The target is a GNAT family N-acetyltransferase from Sulfobacillus.

Target sequence: MDAERFLTDGVVRLRRFRADDPAIDFAVLWYQDREVLDGAGGLDEKPFDRTRIERMYRYLDTHAELYIIEVRDRAQWLPIGDVALAPHTTPIVIGHPGWRSRGIGTRVLALIIGRARELGYPAVWAKEIWAHNVRSQRLFERMGFRRVEEGVDDQGRSWYRYRLDL

Starting minibinder sequence: GIKDSPEAALKLKKVMKEYKITKDLEKVLEVHKQIAEFVAINPSVENVGILLSIEDLISDIRKERAQ

Computed backbone of the complex, before any changes:
Amino acid sequence: MDAERFLTDGVVRLRRFRADDPAIDFAVLWYQDREVLDGAGGLDEKPFDRTRIERMYRYLDTHAELYIIEVRDRAQWLPIGDVALAPHTTPIVIGHPGWRSRGIGTRVLALIIGRARELGYPAVWAKEIWAHNVRSQRLFERMGFRRVEEGVDDQGRSWYRYRLDL
Amino acid sequence: GIKDSPEAALKLKKVMKEYKITKDLEKVLEVHKQIAEFVAINPSVENVGILLSIEDLISDIRKERAQ
């Protein structure tokens, strides 16, 4: 088997991204959302078109383990975001606004931590979390991550870097 | 190479803005090498966006020269 890898807790499923993934139809909606774009590139980031999302996902899939985040919605798994696991970063995007603030990010991160342990990673890293992204900060802190670095960008925005030693 | 820090990403964005105006292909290609090395180690949505933007700039410059 099998073409697809799943990480799941029964409520949330991380499905490995694949070529021509039908989830890209959902991703075009996620990357129009200002909250998503602010986390991806800051306050002046423009919406992504389909071609840019395809190029981004292809790159992430080559340089990381890229997963589509899915939630159980009645009898089906609904794509709601993406997550990439790499040695130095773990970007999580909950793209569907209806599923934010419902503990999904915590579940995703728990699954990713388990995968990182399987791969033998010494740590899980969150590289850049802006001071205005309080939701992400609280998520990582609840999961036992520690703030290990901080700085200020040229617009005066504080950023933090979090790490969980495994 | 470019050090792994948030300051590096911001510096690359500033350099990209300058080169969109000057369109100096040789300097853009030098910066592209550095960006590609940095993003390969640090594949975030933001960093990939920087890399894709410089690749688009290179393509645009080459298309203009081919005219």

Every structure and outcome here reflects a computational prediction of the interface, and none comes from an experiment.

The first mutant makes the substitution P43R in the starting binder and is predicted to be strongly deleterious. Binder P43 sits in the loop between helices 2 and 3, resting against target H63, A86 and T89. With arginine there, the binder cannot be reliably placed on the target. A long, charged side chain probably suits this site less well than the compact proline ring. The starting design remains the template, the best design so far and the basis for the next mutant.

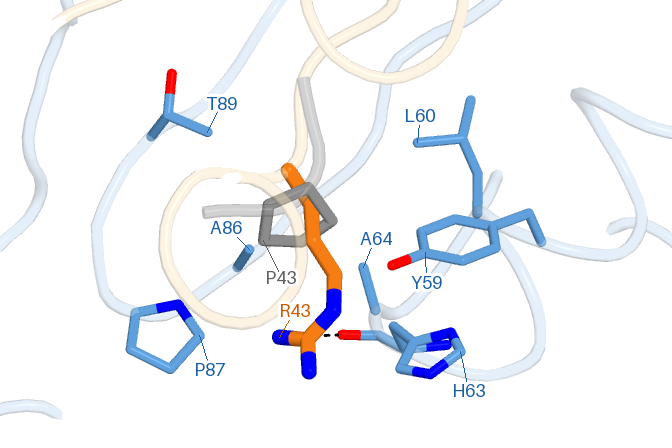
P43R near target H63, A86 and T89, with the old side chain in gray, the new one in orange and target residues in blue. Throughout, dashed lines are the polar contacts of just the one model drawn; the text follows the consensus of the predictions, so the two can differ.

L10R, in binder helix 1, is predicted to be strongly beneficial. Leucine and arginine both only graze target D154, so direct contacts do not explain the gain. Elsewhere, the binder K3 backbone gains a hydrogen bond to target R161, and binder P6 settles against target D153. Removing a hydrophobic side chain beside an acidic loop may help the binder's N-terminal end seat itself. This mutant becomes the template.

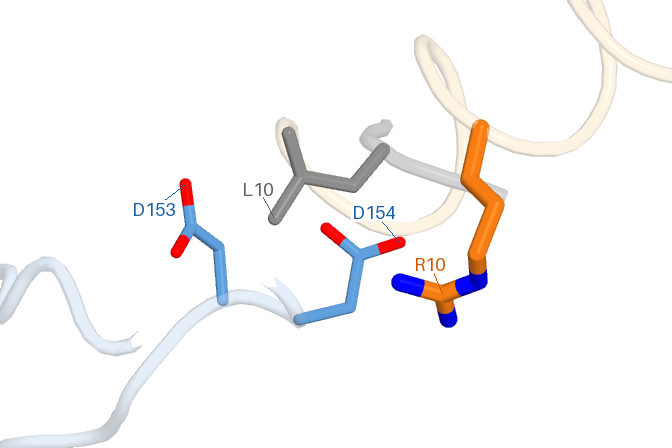
L10R beside target D153 and D154.

Together, L51Q and L52A in helix 3 are predicted to be strongly deleterious. In the template, binder L51 lies against target Y59 and binder L52 against target R55; the mutant has no dependable binding arrangement. Making one leucine polar and shortening the other probably strips away useful hydrophobic surface, though their effects cannot be separated. Both leucines stay.

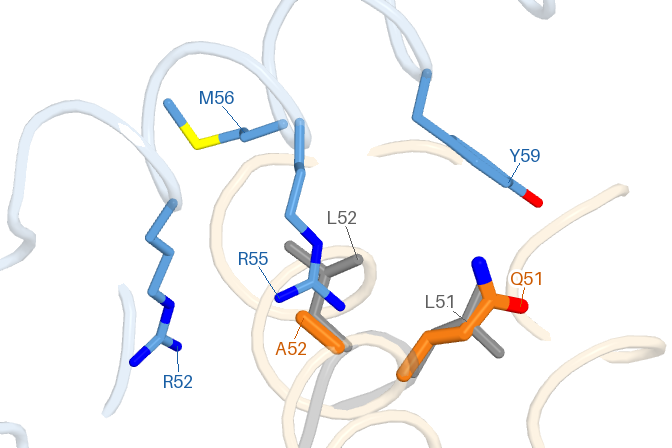
L51Q and L52A with target R52, R55, M56 and Y59.

The next mutant pairs D4T in the N-terminal loop with E46M in helix 3, and is predicted to be deleterious. Binder residue 4 still touches target W159. Binder M46 keeps the backbone hydrogen bond to target A40 and the packing against target A40 and G41, but lacks the glutamate's hydrogen bond to target W130. Among other shifts, binder K3 loses its bond to target R161. Either substitution could be responsible, and neither is kept.

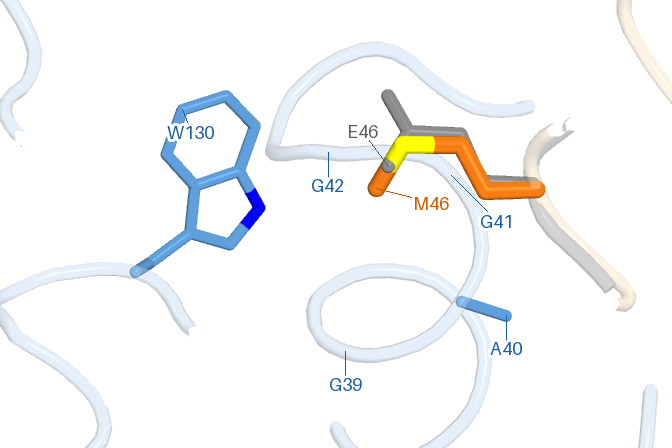
E46M near target A40, G41 and W130.

For S5P in helix 1 combined with E46K, the predicted effect is strongly deleterious. Binder S5 hydrogen-bonds to target E128, whereas proline, which has neither a hydroxyl nor a backbone NH to donate, hardly reaches it. Binder K46 holds on to target A40 but gives up the contacts with target G41 and W130. The lost polar contacts may contribute, although the cost cannot be assigned to one position. The template is unchanged.

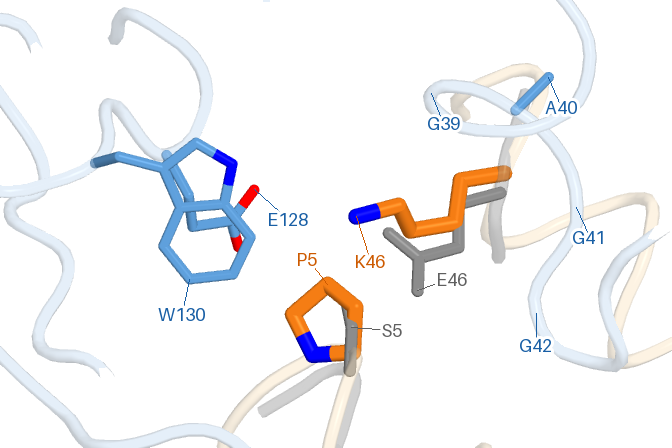
S5P and E46K with target A40, G41, E128 and W130.

D4T together with I41D, in helix 2, is predicted to be deleterious. Binder T4 touches target E128 as well as W159. Binder I41 leans on target H88, and the aspartate all but loses that contact, while neighboring binder P43 slips off target T89. A short, charged side chain is plausibly a poorer packing partner for the histidine ring, but D4T may share the blame. The pair is dropped.

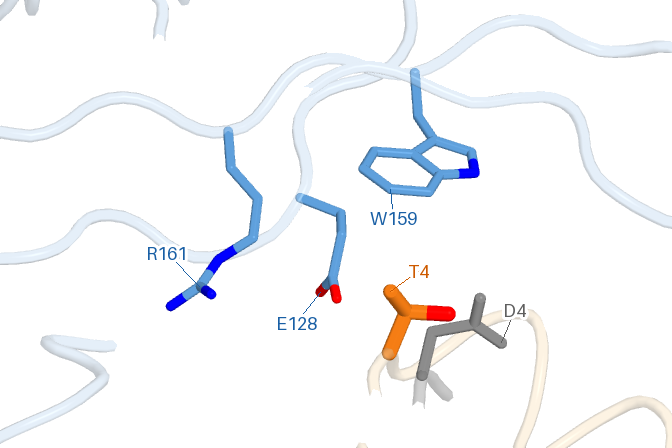
D4T near target E128, W159 and R161.

In helix 3, G49S is predicted to be deleterious. Binder G49 only brushes target R52, while serine hydrogen-bonds to it through both backbone and side chain. Binder L52 and S53 also engage that arginine. However, binder V45 trades target F48 for Y31, and binder K3 lets go of target R161. The added side chain may nudge the helix out of a better position, so the glycine is retained.

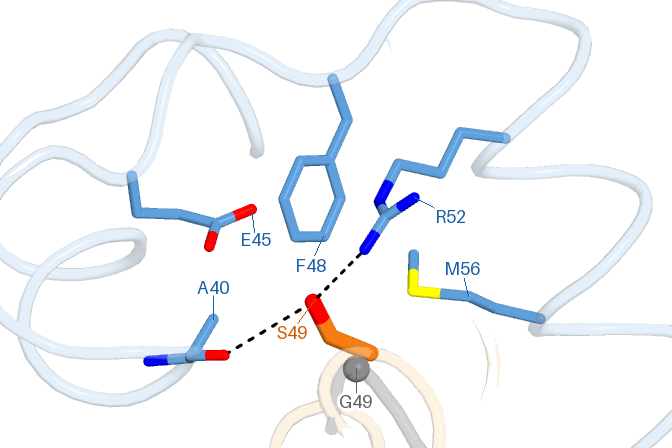
G49S among target A40, F48, R52 and M56.

On its own, D4T is predicted to be deleterious. Threonine rests on target W159 just as aspartate does. The backbones of binder S5 and G49 gain hydrogen bonds to target E128 and R52, respectively, while binder K3 loses target R161 and binder V45 shifts from target A40 to Y31. These exchanges give no clear cause, though a β-branched residue may fit the loop poorly. D4T could therefore account for the setbacks seen with E46M and I41D. The template keeps D4.

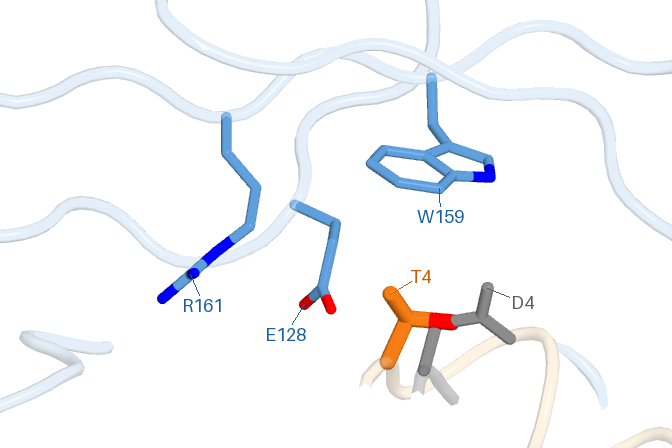
D4T with target E128, W159 and R161.

The A40L mutant, in binder helix 2, is predicted to be strongly deleterious. The backbone hydrogen bond to target Y59 survives, and leucine adds a contact with target H63. Binder P43, which also packs against that histidine, loses target T89, and binder K3 loses target R161. The extra bulk may displace the adjacent loop, at a cost that a new salt bridge from binder E46 to target K127 does not repay. Alanine stays.

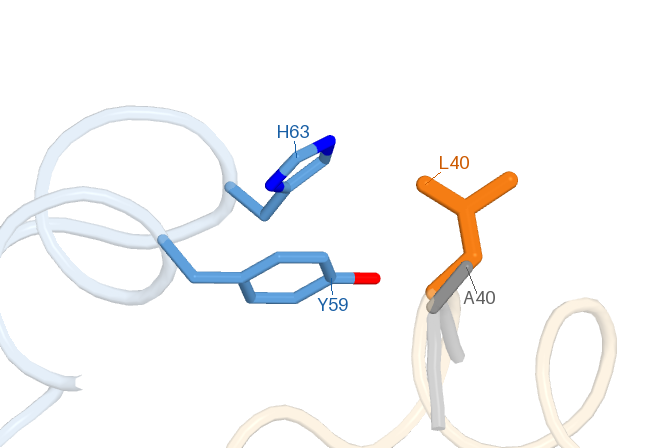
Binder A40L beside target Y59 and H63.

Combining S44T, in the loop before helix 3, with L51F is predicted to be strongly deleterious. Binder residue 44 switches from target P91 to T89, while binder F51 still meets target Y59. The N-terminal contacts also rearrange: binder D4 leaves target W159 for a salt bridge with R161, and binder P6 moves from target D153 to E128. Both substitutions add bulk and might disturb a close fit, but neither is tested alone. The template stands.

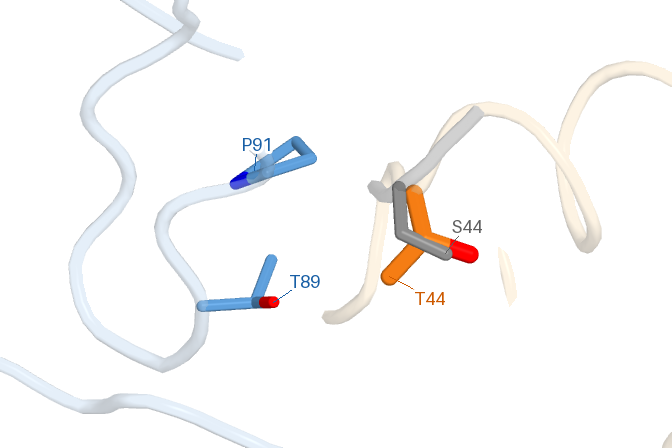
S44T next to target T89 and P91.

A9L, in helix 1, has a deleterious predicted effect. Binder A9 has no consistent partner on the target, and leucine reaches target L43. The binder S5 backbone gains a hydrogen bond to target E128, while binder K3 loses its bond to target R161. The contacts do not clearly explain why an added hydrophobic pairing fares worse. The substitution is discarded.

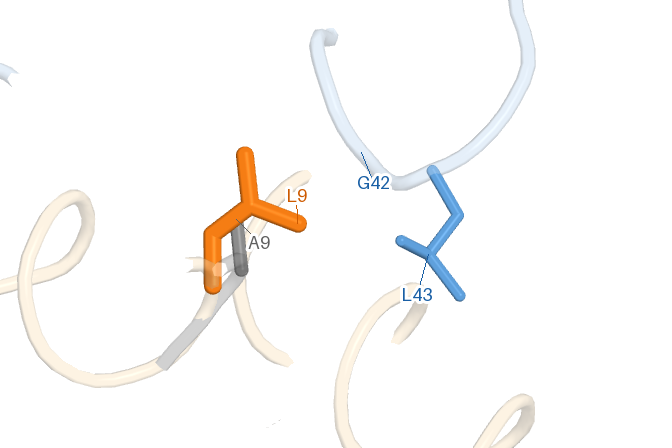
A9L near target G42 and L43.

The substitution D4N is predicted to be roughly neutral. Asparagine preserves the contact with target W159, and binder K13 gains a salt bridge to target D154. Set beside D4T, this suggests that shape matters more than charge at binder position 4. The bond from binder K3 to target R161 disappears here too, so its loss alone is a weak explanation for the earlier setbacks. With no clear gain, the template retains aspartate.

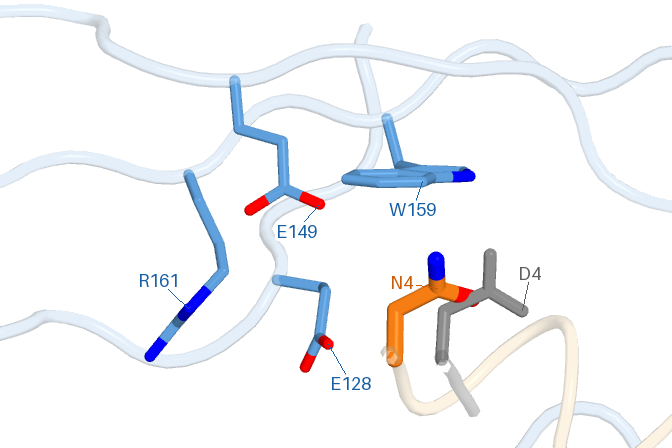
D4N with target E128, E149, W159 and R161.

A mutant carrying R10A and E46R is predicted to be beneficial. Binder A10, like the arginine, makes only glancing contact with target D154. Binder R46 gives up the glutamate's contacts with target A40 and G41, and lies against target W130 instead of hydrogen-bonding to it. Arginine can interact favorably with an aromatic ring, which may outweigh the nearby positive charge of target R157. The binder S5 backbone also gains a hydrogen bond to target E128. Neither substitution can be credited separately, but arginine at position 10 appears dispensable in this setting. Both are carried into the new template.

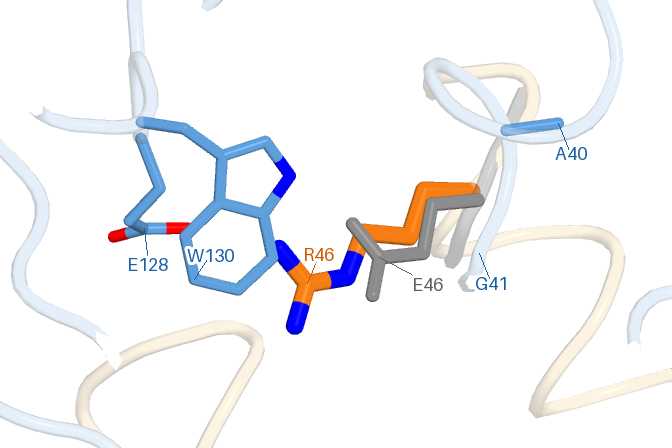
E46R near target A40, G41, E128 and W130.

K3R, in the N-terminal loop, together with P43S is predicted to be strongly deleterious. Binder R3 replaces the backbone bond to target R161 with a salt bridge to target E149, a hydrogen bond to the target E150 backbone and packing against target W159. Binder S43 merely skims the site that proline occupies, and binder S5 loses a hydrogen bond to target E128. The lost proline packing may outweigh the new polar contacts. Neither substitution is adopted.

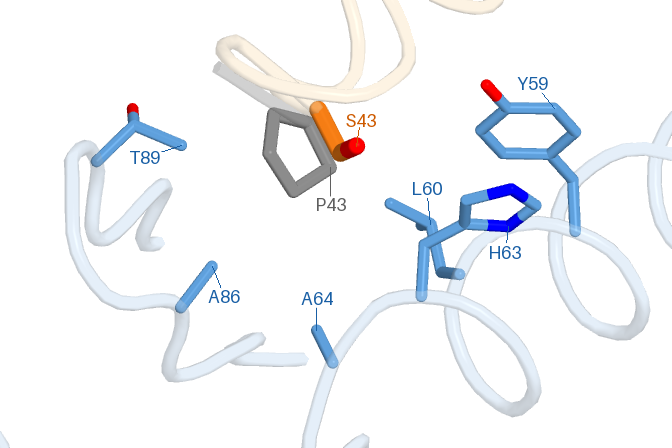
P43S among target Y59, H63, A86 and T89.

P43A alone is predicted to be strongly deleterious. The packing against target H63, A86 and T89 gives way to faint contacts with target Y59, L60, T89 and P91, and binder S5 again loses a hydrogen bond to target E128. Being small and nonpolar is apparently not enough: the proline ring probably both fills the site and holds the loop in shape. The template keeps P43.

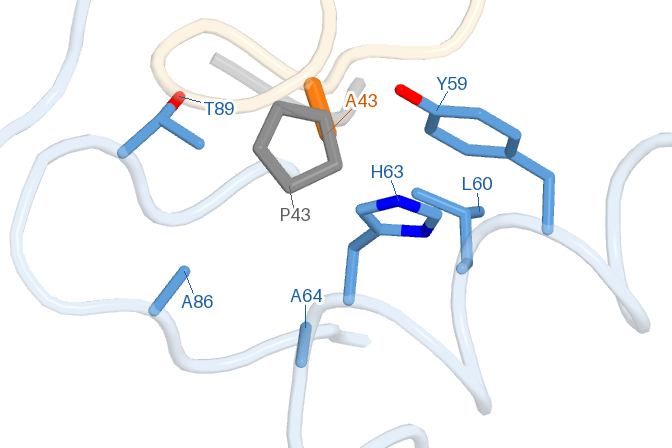
P43A among target Y59, L60, H63, A86 and T89.

With P43Y in the loop and V45W in helix 3, the predicted effect is strongly deleterious. In the template, binder P43 contacts target H63, A86 and T89, and binder V45 nestles among target A40, F48 and M56. The mutant yields no trustworthy placement, so its contacts cannot be read. One or both aromatic rings may be too large for these sites, and the pair is rejected.

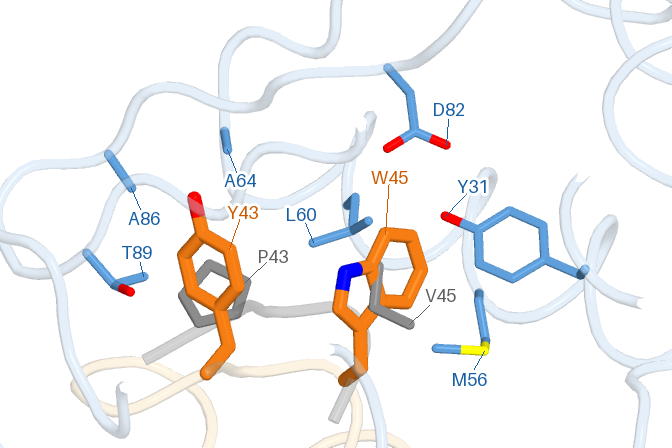
P43Y and V45W with target Y31, M56, L60, A86 and T89.

The best design overall is the R10A and E46R mutant. It differs from the start by L10A and E46R and is predicted to be a large improvement, with a confidently modelled interface.

Final sequence: GIKDSPEAAAKLKKVMKEYKITKDLEKVLEVHKQIAEFVAINPSVRNVGILLSIEDLISDIRKERAQ

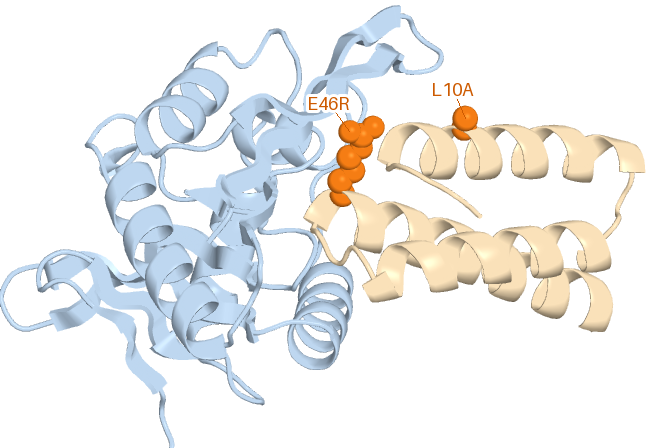
The final complex, with the target in pale blue, the binder in pale orange and the side chains from L10A and E46R as orange spheres.

Against this target, the predictions favor a closely fitted, mostly nonpolar core. Binder P43 against target H63, A86 and T89 is the clearest preference, since every mutant replacing it fares much worse. Around it, binder V39, V45, V48, L51 and L52 supply aliphatic side chains to the surface formed by target F48, R55, M56, Y59 and L60, and binder I41 covers target H88. Small residues are favored at binder positions 40 and 49, with the backbone of the former bonding to target Y59. Binder S44 rests on target P91.

Beyond this core, the favored design places binder D4 and P6 against target W159, with asparagine an acceptable alternative at position 4. Binder S5 hydrogen-bonds to target E128, and binder K13 and D56 form salt bridges with target D154 and R55, respectively. Binder position 10 does better with arginine than leucine, and better still with alanine when paired with binder R46 against target W130. The predictions disfavor threonine at binder position 4, leucine at 9 or 40, serine at 49, and giving up both leucines at 51 and 52. They also caution against adding bulk just to gain contacts, since several mutants make new ones and still fare worse.